User: A lone histidine sits beside a largely nonpolar patch on my target, an anti-sigma factor antagonist from Actinoplanes. I want to understand what a 73-residue minibinder needs at this site.

Target sequence: MHVVSTPIYEIDSDVSPAGVLRVRLAGDFDMSVATELSESLVASARTPGVDRVVVDLEHTKFLDSHGLAALIAGFDAAVQEGRSFTVANAHGMVRQVLDITGLAEVLIAP

Starting binder: PTVMERFERVAPELRNDPDLQPVIAFFLRRIELGGYSRAERERRIAALVEWMKAFRRRQRAAAGDPPDADDDD

Folding the sequences together gives this model.
Amino acid sequence: MHVVSTPIYEIDSDVSPAGVLRVRLAGDFDMSVATELSESLVASARTPGVDRVVVDLEHTKFLDSHGLAALIAGFDAAVQEGRSFTVANAHGMVRQVLDITGLAEVLIAP
Amino acid sequence: PTVMERFERVAPELRNDPDLQPVIAFFLRRIELGGYSRAERERRIAALVEWMKAFRRRQRAAAGDPPDADDDD
């Protein structure tokens, strides 16, 4: 029996000199990765010297309720720190669920 | 009546789903803080309830459970 391949995901982040932390999420984010994603987004929101967190969803194919909960946790942490937390490049099913849950209204800048 | 009380009347089993609770809690905070009209609150509650019902149907289908006697909800 060989190892069954699970959905691959990656969390990459970098900070600009202007204090913008970009967090790129690639792959599928479901129950199996929810705690790690939540911890990463909360830590990003609390990073010293960061004024804005931008979560880049260009390569995110799927978010379920666990992924949404992670975004909520990061947003809540950013609010506690007085920082901006937004998402960019949400599309397809990811954008639809953000719209329906009301998260698009707070996470997607006008 | 509070938005949570209205939500519990419409979909009590959905409120107890631990996978949905963080989304519900966020949604309720937005409804309470967002200054929406009563009609707008009702629309948003209904849309979320329908999304959560669809989410549970997908979970049940993925687990092999038949969708059956919940048509009247």

Model: The binder lays its second and third helices across that patch, while its Tyr36 and Arg44 make polar contacts with the target's Glu105. All structures and binding outcomes here are computer predictions, not measurements. Each step changes the parent sequence, meaning the best binder so far.

User: What does Arg30 to Gln do?

Model: The predicted effect is negative, so the parent sequence stays. Arg30, in the binder's second helix, only grazes the target's Val106. The variant cannot be placed reliably on the target, so contacts do not explain the loss.

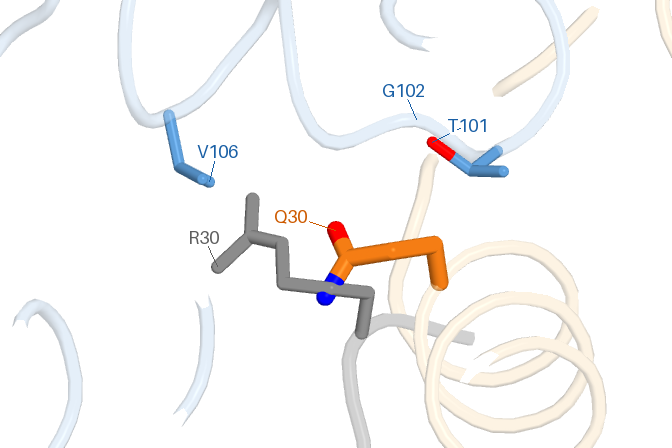
Arg30 to Gln, with the old side chain gray, the new one orange, and target residues Thr101, Gly102 and Val106 blue. These views use one predicted model apiece and draw its polar contacts as dashes; the description keeps to bonds found in a majority of the models.

User: And Phe55 to Glu, in the third helix?

Model: This is expected to be a much stronger binder, and it becomes the parent sequence. Phe55 rests against the target's Asp64 and Ser65. Glu keeps both contacts and adds hydrogen bonds to that serine's backbone and side chain, despite the nearby negative charge of the aspartate. The binder's Gln59 also gains a hydrogen bond to the serine, and its Phe26 reaches target Gly102. This polar edge seems a poor place for an aromatic ring.

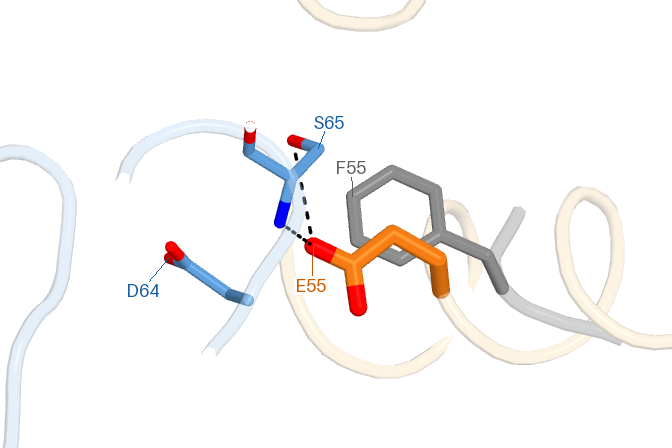
Phe55 to Glu, beside target residues Asp64 and Ser65.

User: What about Pro22 to Thr together with Leu48 to Phe?

Model: The pair has a positive predicted effect, and both changes carry forward. In the second helix, Thr22 keeps proline's contact with target Ala69 and adds target Ile72. In the third, Phe48 lies against the target's Ile100 and Thr101, as leucine does. The binder's Asp19, Val23 and Arg30 gain packing, though Asp19 loses a backbone hydrogen bond to target Ser65. Fuller coverage of the patch may be the reason, but neither change can take the credit alone.

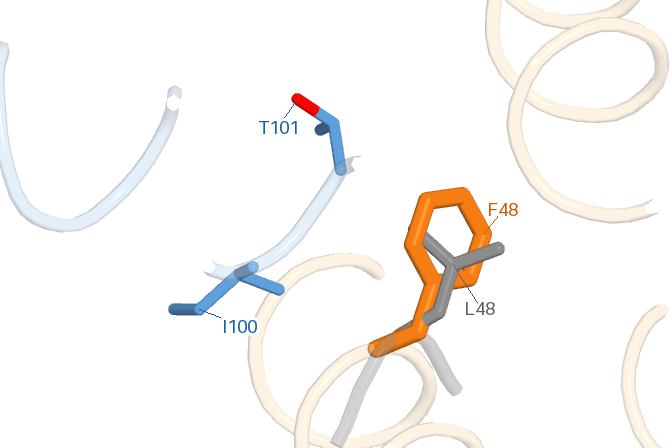
Leu48 to Phe, with target residues Ile100 and Thr101.

User: Suppose the next change is Phe48 to Lys.

Model: A much weaker binder is expected, so Phe48 stays. Lysine still touches target Thr101 but loses target Ile100, and the binder's Phe26 and Arg30 both lose target Gly102. The likely cost is putting a charge where it is partly shielded from water and has no acidic partner on the target.

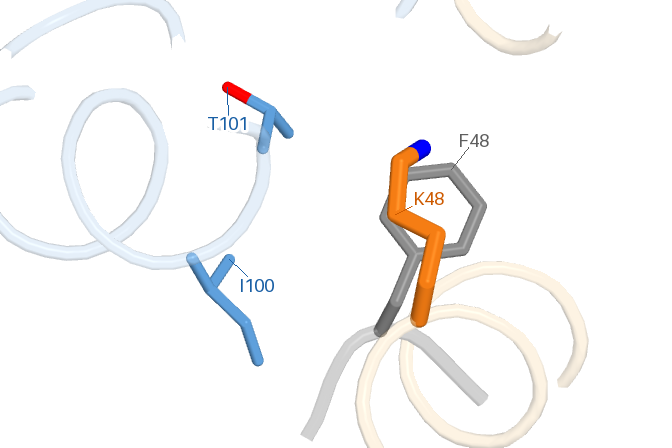
Phe48 to Lys, with target residues Ile100 and Thr101.

User: How does Phe27 to Ile fare?

Model: Its predicted effect is negative, and it is dropped. Either side chain reaches target Thr101 from the second helix. With Ile, however, the binder's Val23 loses that threonine, and its Glu55 loses packing and a hydrogen bond with target Ser65. The smaller, branched residue may shift how the helices sit.

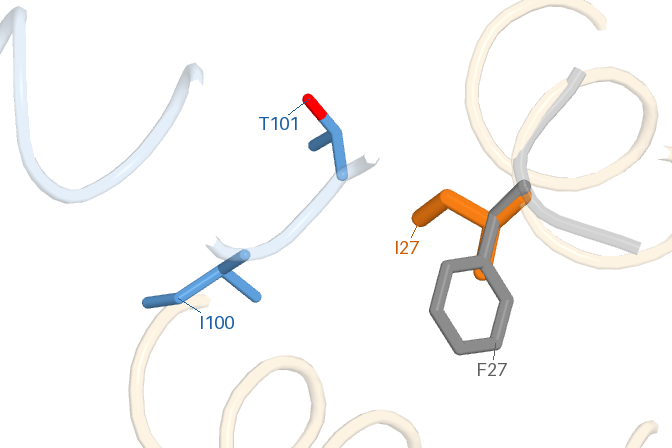
Phe27 to Ile, near target residues Ile100 and Thr101.

User: What happens with Arg30 to Trp?

Model: Predicted binding is about the same, so Arg remains. In this parent sequence, Arg30 touches the target's Gly102 and Val106 and forms a salt bridge with its Glu105. Trp lies against target Thr101, Gly102 and Glu105 and hydrogen-bonds to the glutamate, while the binder's Arg44 loses its own salt bridge there. Gains and losses may cancel.

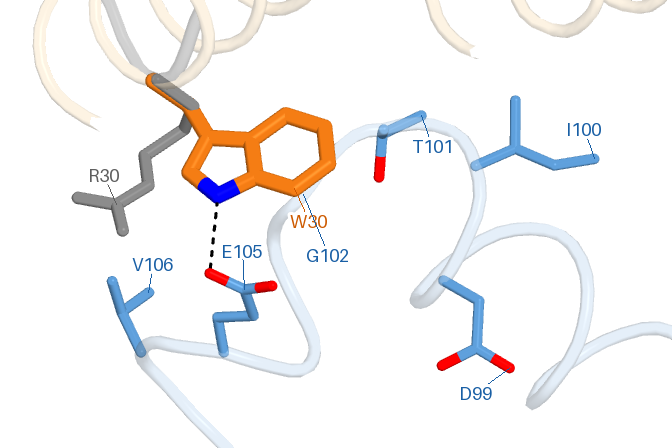
Arg30 to Trp, with target residues including Thr101, Gly102, Glu105 and Val106.

User: And Asn16 to Asp with Ala61 to Arg?

Model: The predicted effect is neutral, and neither is kept. Binder position 16 is in a loop and position 61 in the third helix. Neither holds a lasting contact with the target, before or after.

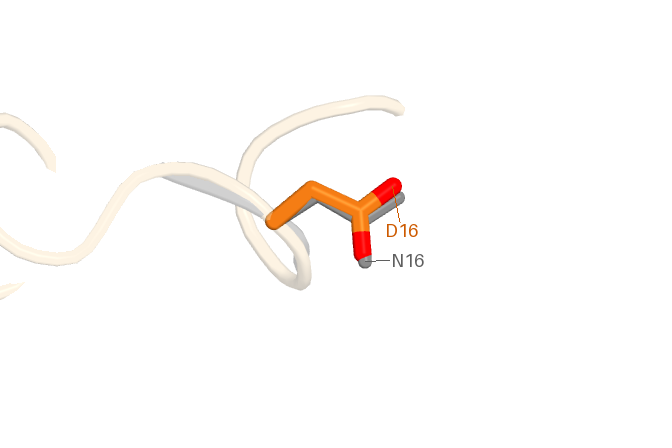
Asn16 to Asp, with no target residue close enough to draw.

User: What does Pro12 to Ala do in the first helix?

Model: It is expected to give a stronger binder, which becomes the parent sequence. Neither residue makes steady contact with the target, so contacts do not explain the gain. Alanine suits helices and has the backbone hydrogen bond donor that proline lacks, so it may steady the binder's fold.

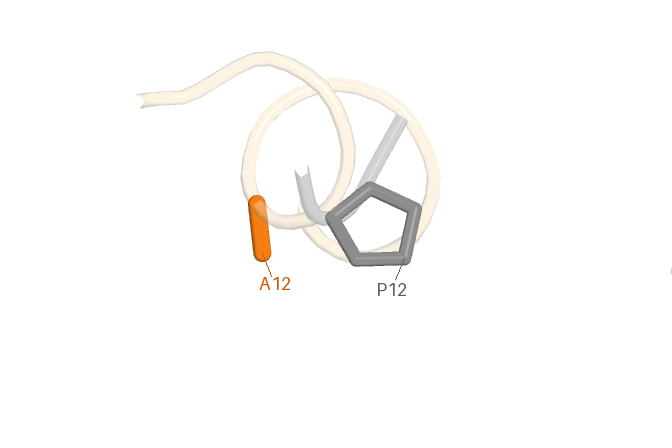
Pro12 to Ala, with the old binder laid onto the new pose and no target residue close enough to draw.

User: How about the binder's Asp65 to Leu?

Model: The prediction hardly moves, and the parent sequence stands. This loop position has no settled contact with the target, whether charged or nonpolar.

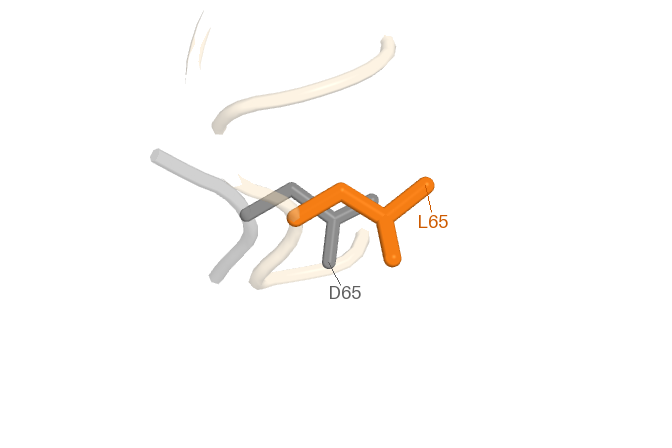
Binder Asp65 to Leu, with no target residue within drawing range.

User: What does Arg30 to Gln do in the current parent sequence?

Model: Here the predicted effect is neutral, and Arg is retained. Arginine rests against the target's Gly102 and Val106, which glutamine only brushes. The same change is unfavorable in the starting binder, so the improvements since then may make this position matter less.

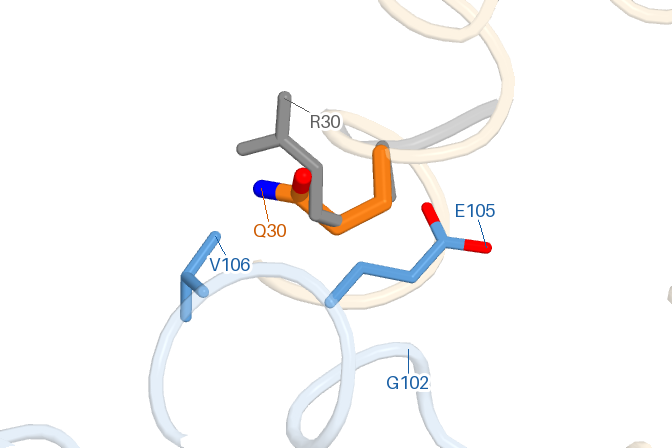
Arg30 to Gln, near target residues Gly102, Glu105 and Val106.

User: What about Thr22 to Asn plus Phe48 to Asn?

Model: The predicted effect is strongly negative, and both are discarded. In the parent sequence, Thr22 covers target Ala69 and Ile72, and Phe48 covers target Ile100 and Thr101. The variant has no dependable bound structure, so its contacts are unknown. Polar amides probably suit these surfaces poorly, which would fit the result for Lys48, but this step does not separate the changes.

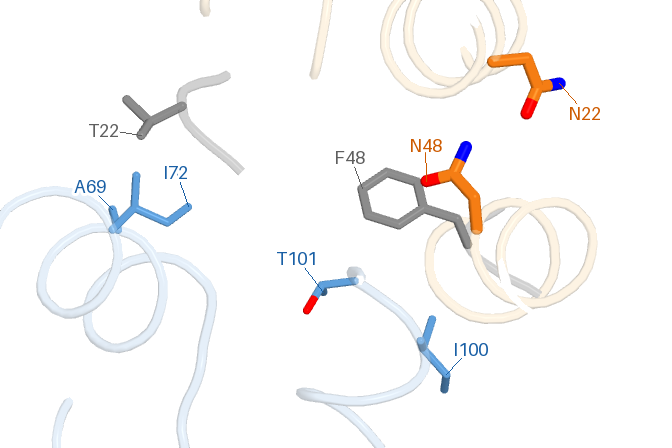
Thr22 to Asn and Phe48 to Asn, laid onto the earlier design's pose, with target residues Ala69, Ile72, Ile100 and Thr101.

User: And Trp51 to Val with Glu55 to Tyr?

Model: This variant is expected to be a far weaker binder, so the parent sequence holds. From the third helix, Trp51 spans the target's Ser65, Leu68 and Val97, whereas valine reaches only target Ile100. Tyr55 lies against target Asp64, Ser65 and Leu68 but lacks glutamate's hydrogen bond to the serine backbone. The binder's Asp17 gains a hydrogen bond to that serine, and its Arg30 loses target Gly102. Losing the large indole, restoring a ring at position 55, or both could be responsible.

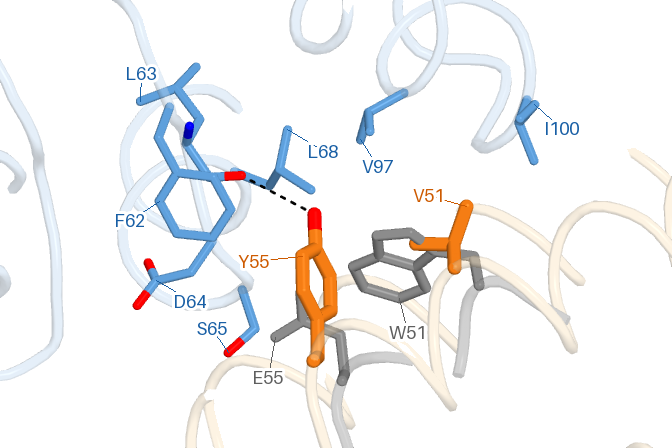
Trp51 to Val and Glu55 to Tyr, with target residues including Asp64, Ser65, Leu68, Val97 and Ile100.

User: How do Phe26 to Gln and Phe27 to Tyr fare together?

Model: A weaker binder is expected, and both phenylalanines stay. Phe26 reaches from the second helix to the target's Ile72, Gly102, Leu103 and Val106, and Gln keeps only the isoleucine and leucine. Tyr27 still meets target Thr101. The binder's Trp51 gains target Ile100 and Thr101, while its Val23 loses target Ala69. Reduced nonpolar packing at position 26 is a plausible cause, though the new hydroxyl at 27 may contribute.

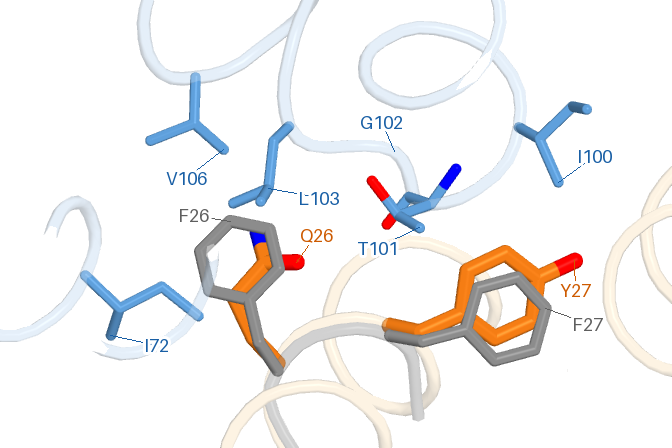
Phe26 to Gln and Phe27 to Tyr, with target residues including Ile72, Thr101, Gly102, Leu103 and Val106.

User: What about Asp19 to Glu?

Model: No real difference is predicted, so Asp stays. Both acids touch the target's His66 and Ala69 from the second helix, but only Asp hydrogen-bonds to the histidine. That bond therefore appears dispensable.

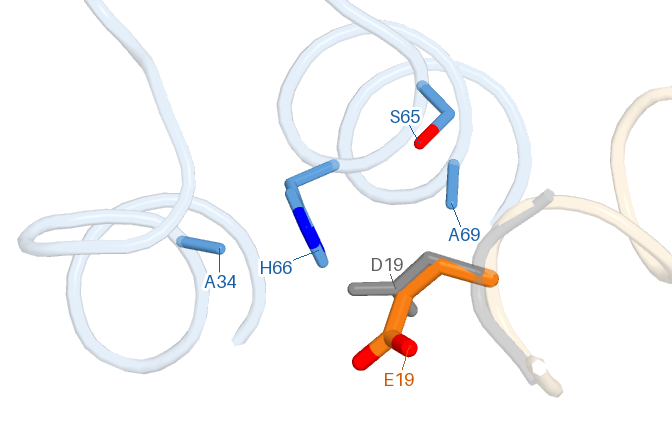
Asp19 to Glu, with target residues Ala34, Ser65, His66 and Ala69.

User: And Ile31 to Val?

Model: It is expected to bind about equally well and is not adopted. The change trims a second-helix side chain that has no steady target contact in either form.

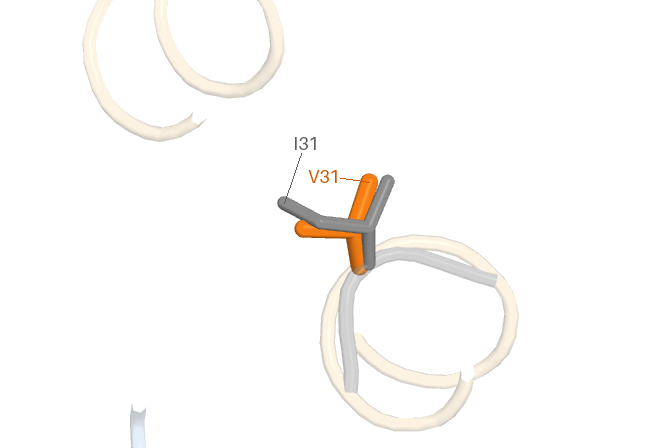
Ile31 to Val, with no target residue near enough to show.

User: What happens with Ala54 to Gly and Glu55 to Ala?

Model: Together their predicted effect is neutral, leaving the parent sequence in place. Position 54, in the third helix, has no lasting target contact either way. Ala55 gives up glutamate's packing and hydrogen bond with target Ser65, but also removes a like charge beside target Asp64. These may offset each other, and the earlier gain from Phe55 to Glu may owe more to removing the ring than to adding hydrogen bonds.

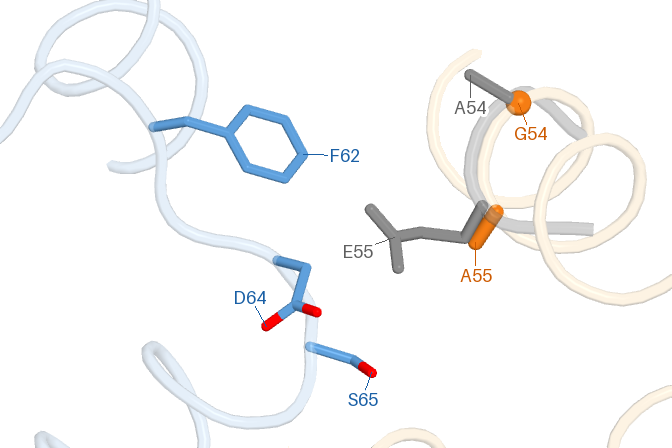
Ala54 to Gly and Glu55 to Ala, with target residues Phe62, Asp64 and Ser65.

User: Which design ranks best overall?

Model: The one combining Pro12 to Ala, Pro22 to Thr, Leu48 to Phe and Phe55 to Glu. It is expected to be a much stronger binder than the start, and its interface is modelled with confidence.

Final binder: PTVMERFERVAAELRNDPDLQTVIAFFLRRIELGGYSRAERERRIAAFVEWMKAERRRQRAAAGDPPDADDDD

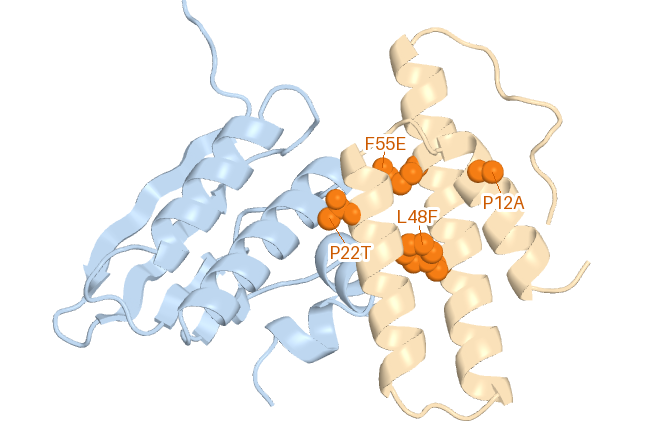
The whole final complex, with the target pale blue, the binder pale orange, and side chains that differ from the start as orange spheres.

User: So what does this target want from a binder?

Model: The predictions favor large nonpolar side chains over the central patch: binder Phe26 against target Ile72, Leu103 and Val106, binder Phe27 and Phe48 around target Thr101, and binder Trp51 against target Leu68 and Val97. Single changes support the choices at 27 and 48, while the evidence for 26, 51 and the nearby Thr22 comes from pairs. Away from the interface, Ala is favored over Pro at binder position 12.

At the polar edge, binder position 55 favors Glu over Phe and seems to accept Ala. The binder's Tyr36 and Arg44 engage target Glu105, though neither is varied. Its position 19 takes either acid, and its position 30 tolerates Trp or Gln in the later parent sequences. The predictions argue against charged or polar residues at binder position 48, smaller replacements for the central aromatics, and an aromatic ring at position 55.